User: The target is an HTH araC/xylS-type domain-containing protein from Bacillota, possibly just one domain of it.

Target sequence: MLGEAVYIIQNQYSENLTLDDVARQVFISPYYLSHLFREELGVTFLEYLTRIRMEEAKRLLCDRSLTILDISARVGYEDPSYFSKVFKKNTGVSPNQYRK

Starting minibinder: MVREEIARLEAELARLDARLRRLKNRIVAEHPEDLRKLEAAGYSASDEDVQIHVLEKNADDEVERVLSRAAEIYKRLRELRAQLQ

This is the structural model for those sequences.
Amino acid sequence: MLGEAVYIIQNQYSENLTLDDVARQVFISPYYLSHLFREELGVTFLEYLTRIRMEEAKRLLCDRSLTILDISARVGYEDPSYFSKVFKKNTGVSPNQYRK
Amino acid sequence: MVREEIARLEAELARLDARLRRLKNRIVAEHPEDLRKLEAAGYSASDEDVQIHVLEKNADDEVERVLSRAAEIYKRLRELRAQLQ
């Protein structure tokens, strides 16, 4: 159940993915799915999705042919300013600083 | 019979979900500081995933009891649905 949800996130994080979207795909309530994330992984769904997106962003930042705008869109953020804010919150530095 | 028990448990899950939505609304209203921090980080306070995050960070005994019952029901439903195959 949780493993299916994790698989869905790993394949759909770049989309406008909500907890309700994932919960519907695994046939449980969003509240119970959220609880499973806390119980099994120690984080909320929001924290988990953000982690997946930020890990991919770090990988993409190694490719200097990709702009910050490109990376933002690829990891599921429509607004690169918002992406940069979330990235800095999660890593301590802006995407440009992370890239050096 | 198995199908009747499944229907009864599914109805109970629906009632538990409605209760959890009401508890979420109360808990979110009681923790405006958590929403403020998330808004400062760029999240929208009206986003349901943000509100469920706040619920999970501030879950009380009532929330935990409801979620425990839901867990029992989901386990039982898996067993019953397997009997229909």

How does this design sit on the target?

Advisor: The binder's first helix lies against target Y31. Its third helix reaches target L19, R38 and the patch around T44, L46 and E47, while its fourth runs past target I28, Y32, H35 and R38. From a loop, binder Y43 hydrogen-bonds to target T50. All structures and binding outcomes here are computational predictions, not assay results.

User: What does D17N+S44K do?

Advisor: Computed binding goes up, and this mutant becomes the parent sequence. In helix 1, binder N17 keeps the aspartate's hydrogen bond to target S29 without the charge. Binder loop position 44 has no steady target contact before or after, though neighbouring Y43 gains one with target V86. Neither substitution can be credited alone.

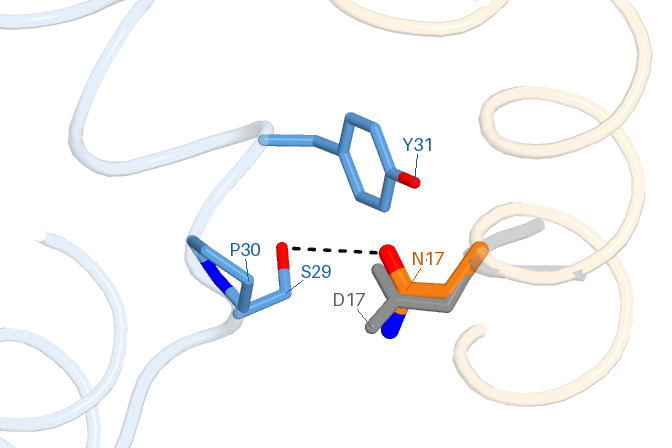
D17N beside target S29, P30 and Y31, with the old side chain gray, the new one orange and target residues blue. These views use one predicted model apiece and draw its polar contacts as dashes; the discussion ignores those that don't recur across predictions.

User: What about E64D, in helix 4?

Advisor: It ranks about the same, so the parent sequence keeps E64. The shorter aspartate preserves the salt bridge to target R38 and no longer sits close to the like charge of target E39. Easing that repulsion seems to count for little.

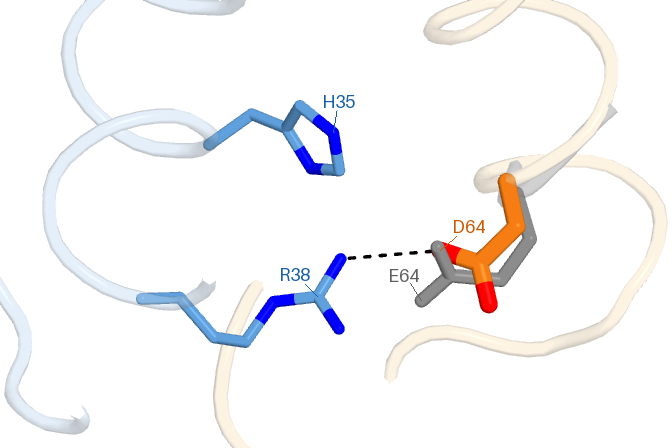
E64D with target H35 and R38.

User: And L20R+R21E, in helix 1?

Advisor: This mutant ranks far worse. Binder L20 and R21 both rest against target Y31; afterwards R20 still does, and E21 hydrogen-bonds to it. However, binder N17 loses its bond to target S29, and binder K24 and I52 lose contact with target Y31 and L19, respectively. The pair may disturb how the helix settles.

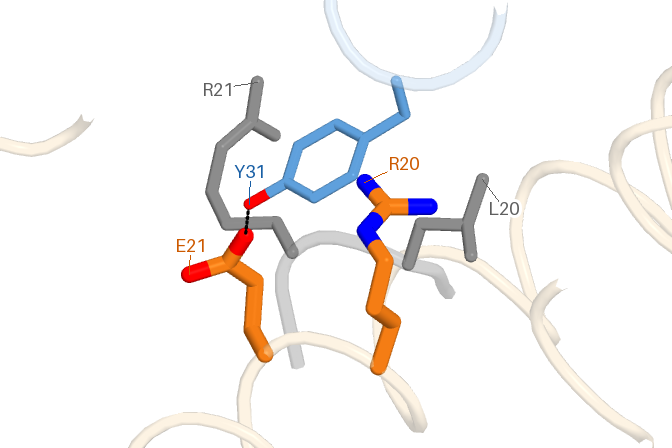
L20R+R21E around target Y31.

User: How does Y43I+E56Y fare?

Advisor: Computed binding goes down sharply. In the binder's loop, I43 still meets target L46 and bonds through its backbone to target Y82, but gives up the hydrogen bond to T50 and contact with V86. In helix 3, binder Y56 lies along target Y31, S34, H35 and R38 and bonds to the Y31 backbone, losing glutamate's salt bridge to R38 and hydrogen bonds to S34 and the H35 backbone. Either set of polar losses could be responsible.

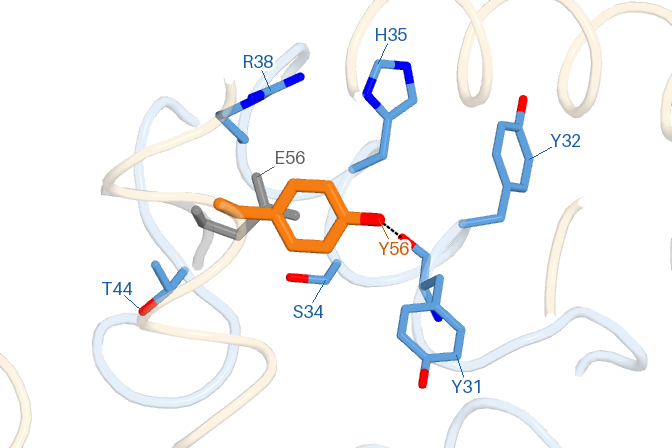
E56Y among target Y31, S34, H35 and R38.

User: What happens with K24I?

Advisor: It ranks far worse. Binder K24, in helix 1, leans on target Y31, but with isoleucine the complex cannot be modelled reliably, so there are no new contacts to interpret. A long, flexible lysine may suit that ring better than a short, branched side chain.

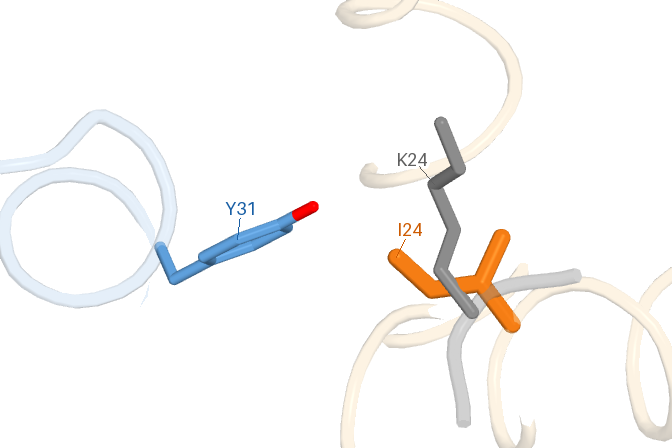
K24I with target Y31.

User: What about H53T+E64V?

Advisor: There is a large drop in computed binding. Binder H53, in helix 3, hydrogen-bonds to target T44 and fits against T44, L46 and E47; threonine merely touches T44. Binder V64 has no steady contact to replace the salt bridge to target R38. The bridge from binder K57 to target E47 and the bond from binder E56 to target S34 also disappear. Both substitutions may contribute.

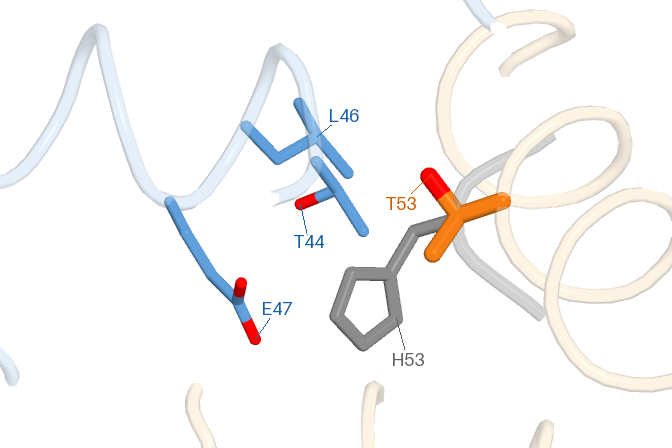
H53T beside target T44, L46 and E47.

User: And E64M+Y74F, both in helix 4?

Advisor: The mutant ranks far worse than the parent sequence. Binder M64 trades the salt bridge to target R38 for contact with target H35. Binder F74 stays against target I28 and Y32 but lacks the hydroxyl that bonds to the target S29 backbone. Nonpolar contact seems a poor replacement at one or both sites.

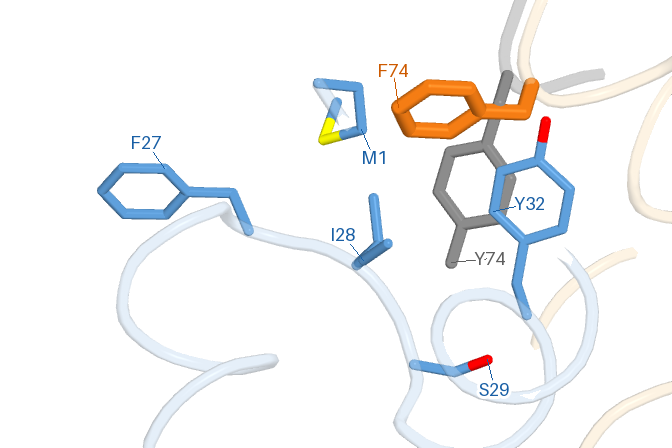
Y74F near target I28, S29 and Y32.

User: What does L38R do in helix 2?

Advisor: Computed binding goes down steeply. Binder L38 only grazes target L46, and arginine finds no steady partner. Meanwhile binder Y43 loses its bond to target T50 and its contact with V86. The leucine may therefore matter indirectly, by supporting the nearby loop.

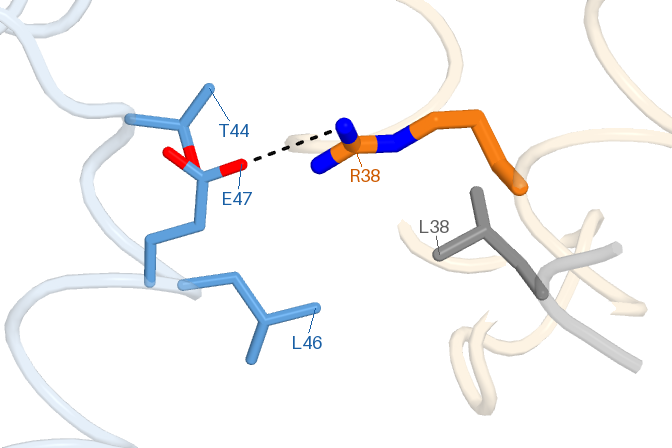
L38R with target T44, L46 and E47.

User: How about H53D?

Advisor: It ranks far worse. Binder D53 keeps the hydrogen bond to target T44 and still touches L46, but no longer meets E47. Binder E56 also loses its bond to target S34. The T44 bond alone appears insufficient, and a carboxylate probably sits poorly near acidic E47.

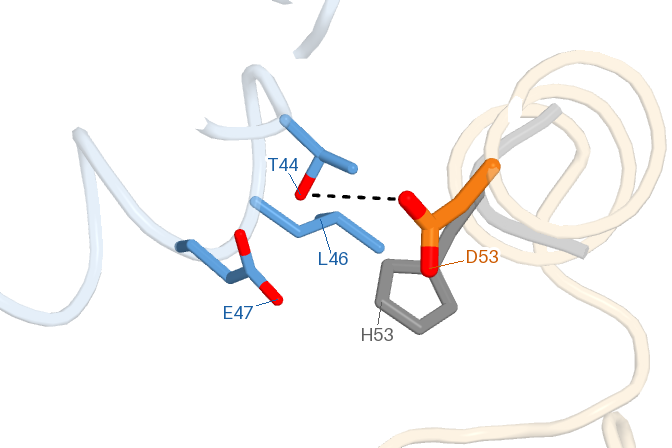
H53D next to target T44, L46 and E47.

User: And A41L, in helix 2?

Advisor: Computed binding is essentially unchanged, and the parent sequence keeps A41. Either side chain touches target K89. With leucine, binder Y43 and D49 lose contact with target V86 and F45, respectively, at no evident net cost.

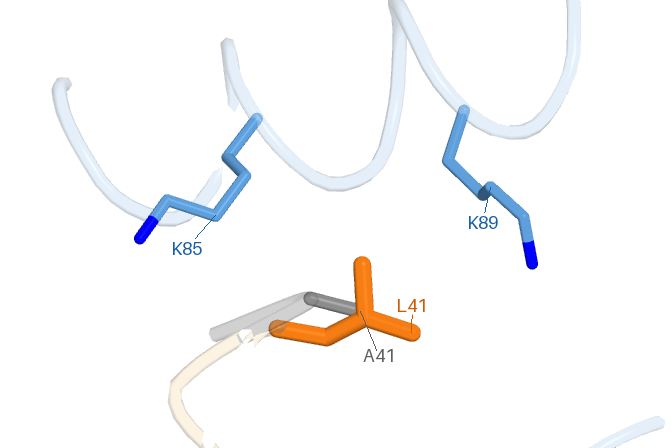
A41L near target K85 and K89.

User: What does I52Y do in helix 3?

Advisor: This mutant ranks better and becomes the parent sequence, retaining D17N+S44K. Binder I52 touches target L19 and Y31. Tyrosine keeps both, extends to target D20 and P30, and hydrogen-bonds to D20. The gain plausibly comes from a ring that covers more surface while offering its hydroxyl to an acidic residue.

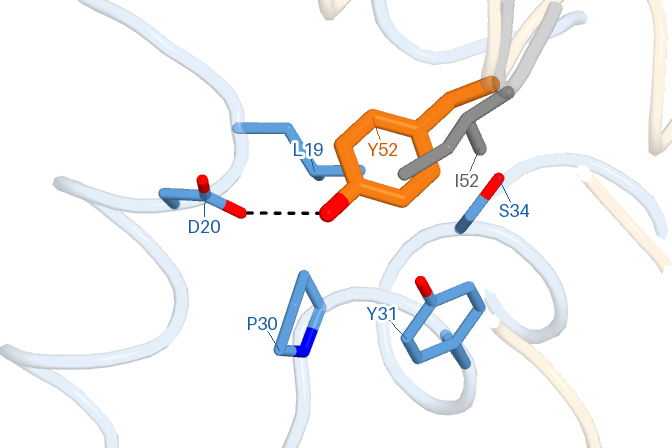
I52Y among target L19, D20, P30 and Y31.

User: What about G42N+L67P?

Advisor: Computed binding goes far down from the new parent sequence. The binder's loop glycine lightly brushes target Y82, K85 and V86, whereas N42 settles against Y82. Binder P67 still meets target H35, as leucine does. Elsewhere, binder Y43 loses its bond to target T50 and binder L55 leaves target Y31. Proline may distort helix 4, or the loop may need glycine's flexibility.

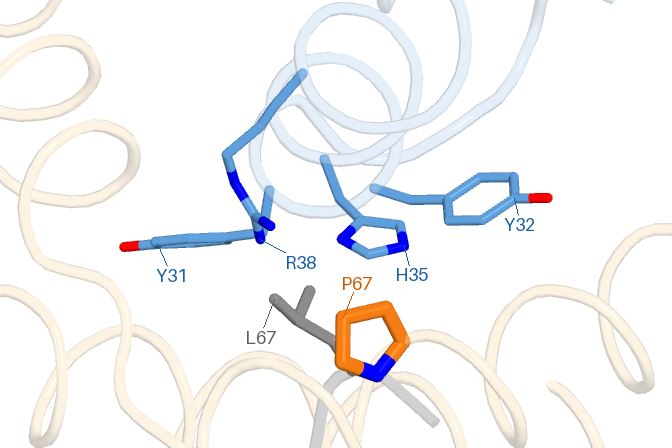
L67P with target Y31, Y32, H35 and R38.

User: How does A71T+Y74M fare?

Advisor: It ranks worse. In helix 4, binder T71 keeps alanine's contact with target Y32. Binder M74 still touches target I28 and Y32 but loses the hydrogen bond to the S29 backbone, and binder N17 also lets go of S29. Poorer anchoring there is a possible cause, though the substitutions are not separated.

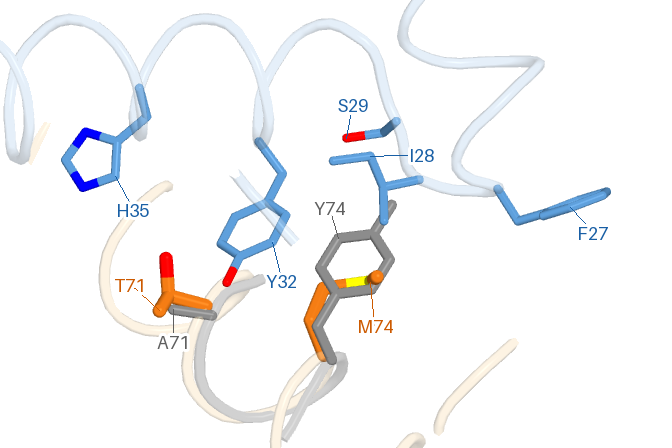
A71T+Y74M near target I28, S29 and Y32.

User: And A71G?

Advisor: Computed binding holds about level, so A71 stays. Glycine only skims target Y32, suggesting that alanine's methyl contributes little. Binder K44, which touches target Y82 in the current parent sequence, also loses that contact.

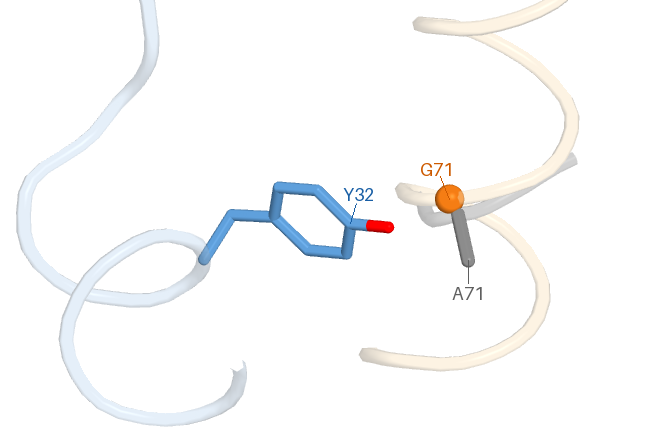
A71G beside target Y32.

User: What happens with H53R?

Advisor: The mutant ranks far worse. Its placement on the target is too uncertain for contacts to explain the result. Arginine might seem a match for target E47, but histidine's compact ring may fit the target's T44, L46 and E47 patch in a way the longer side chain cannot.

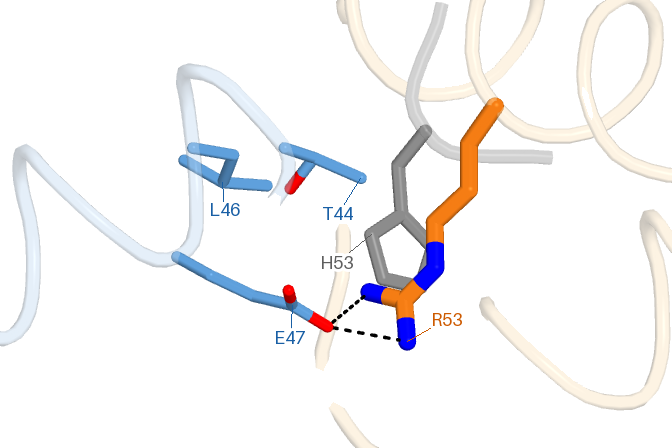
H53R with target T44, L46 and E47.

User: What about G42F+Y74H?

Advisor: Computed binding goes down heavily. Binder F42 lies against target L46 and E47, away from glycine's light contacts, while binder Y43 loses target L46 and its bond to T50, as if displaced. Binder H74 touches target M1, I28 and Y32 without tyrosine's bond to the S29 backbone. Either change could account for the drop.

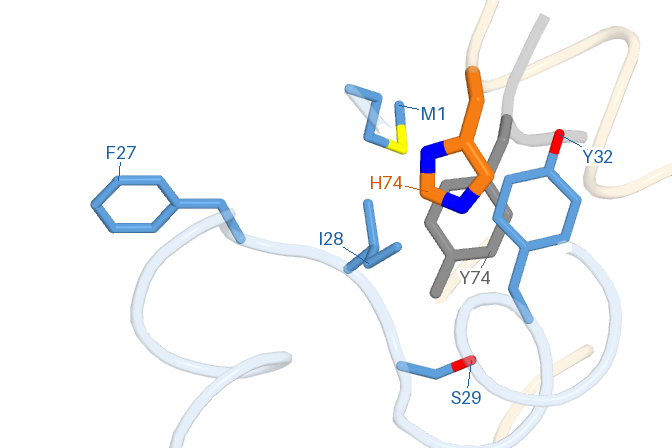
Y74H among target M1, I28, S29 and Y32.

User: And L20W?

Advisor: It ranks far worse. Binder W20, in helix 1, keeps leucine's contact with target Y31 and adds target Y32, so the contacts do not explain the loss. The bulky ring may simply be hard to accommodate.

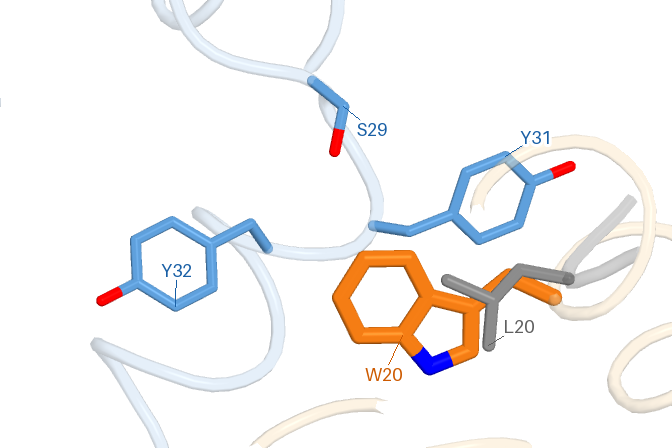
L20W beside target S29, Y31 and Y32.

User: Which design comes out best overall?

Advisor: The one carrying D17N+S44K+I52Y, which ranks better than the start and has a confidently predicted interface.

Its sequence: MVREEIARLEAELARLNARLRRLKNRIVAEHPEDLRKLEAAGYKASDEDVQYHVLEKNADDEVERVLSRAAEIYKRLRELRAQLQ

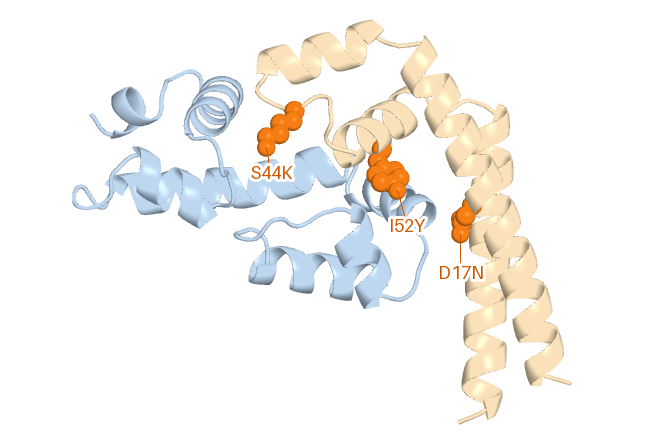
The final complex, with the target pale blue, the binder pale orange and the side chains of D17N+S44K+I52Y as orange spheres.

User: What does this target want from a binder?

Advisor: In binder helix 3, the predictions favor tyrosine at 52, spanning target L19, D20, P30 and Y31, and histidine at 53, against target T44, L46 and E47. They also favor keeping binder L20 and K24 beside target Y31, and binder L38 near the loop. Single substitutions support each of these choices.

Paired substitutions give less certain support to the binder's polar anchors: N17 and the Y74 hydroxyl at target S29, the Y43 hydroxyl at target T50, and acidic side chains at 56 and 64 facing target R38. There is some latitude, since binder position 64 accepts aspartate, 41 leucine and 71 glycine.

In the binder, the predictions disfavor aspartate or arginine at 53, tryptophan at 20, isoleucine at 24 and arginine at 38. More tentatively, they argue against replacing G42 or putting proline in helix 4. Extra bulk alone does not raise computed binding; it does best where it preserves existing contacts and adds a well-matched hydrogen bond, as binder Y52 does.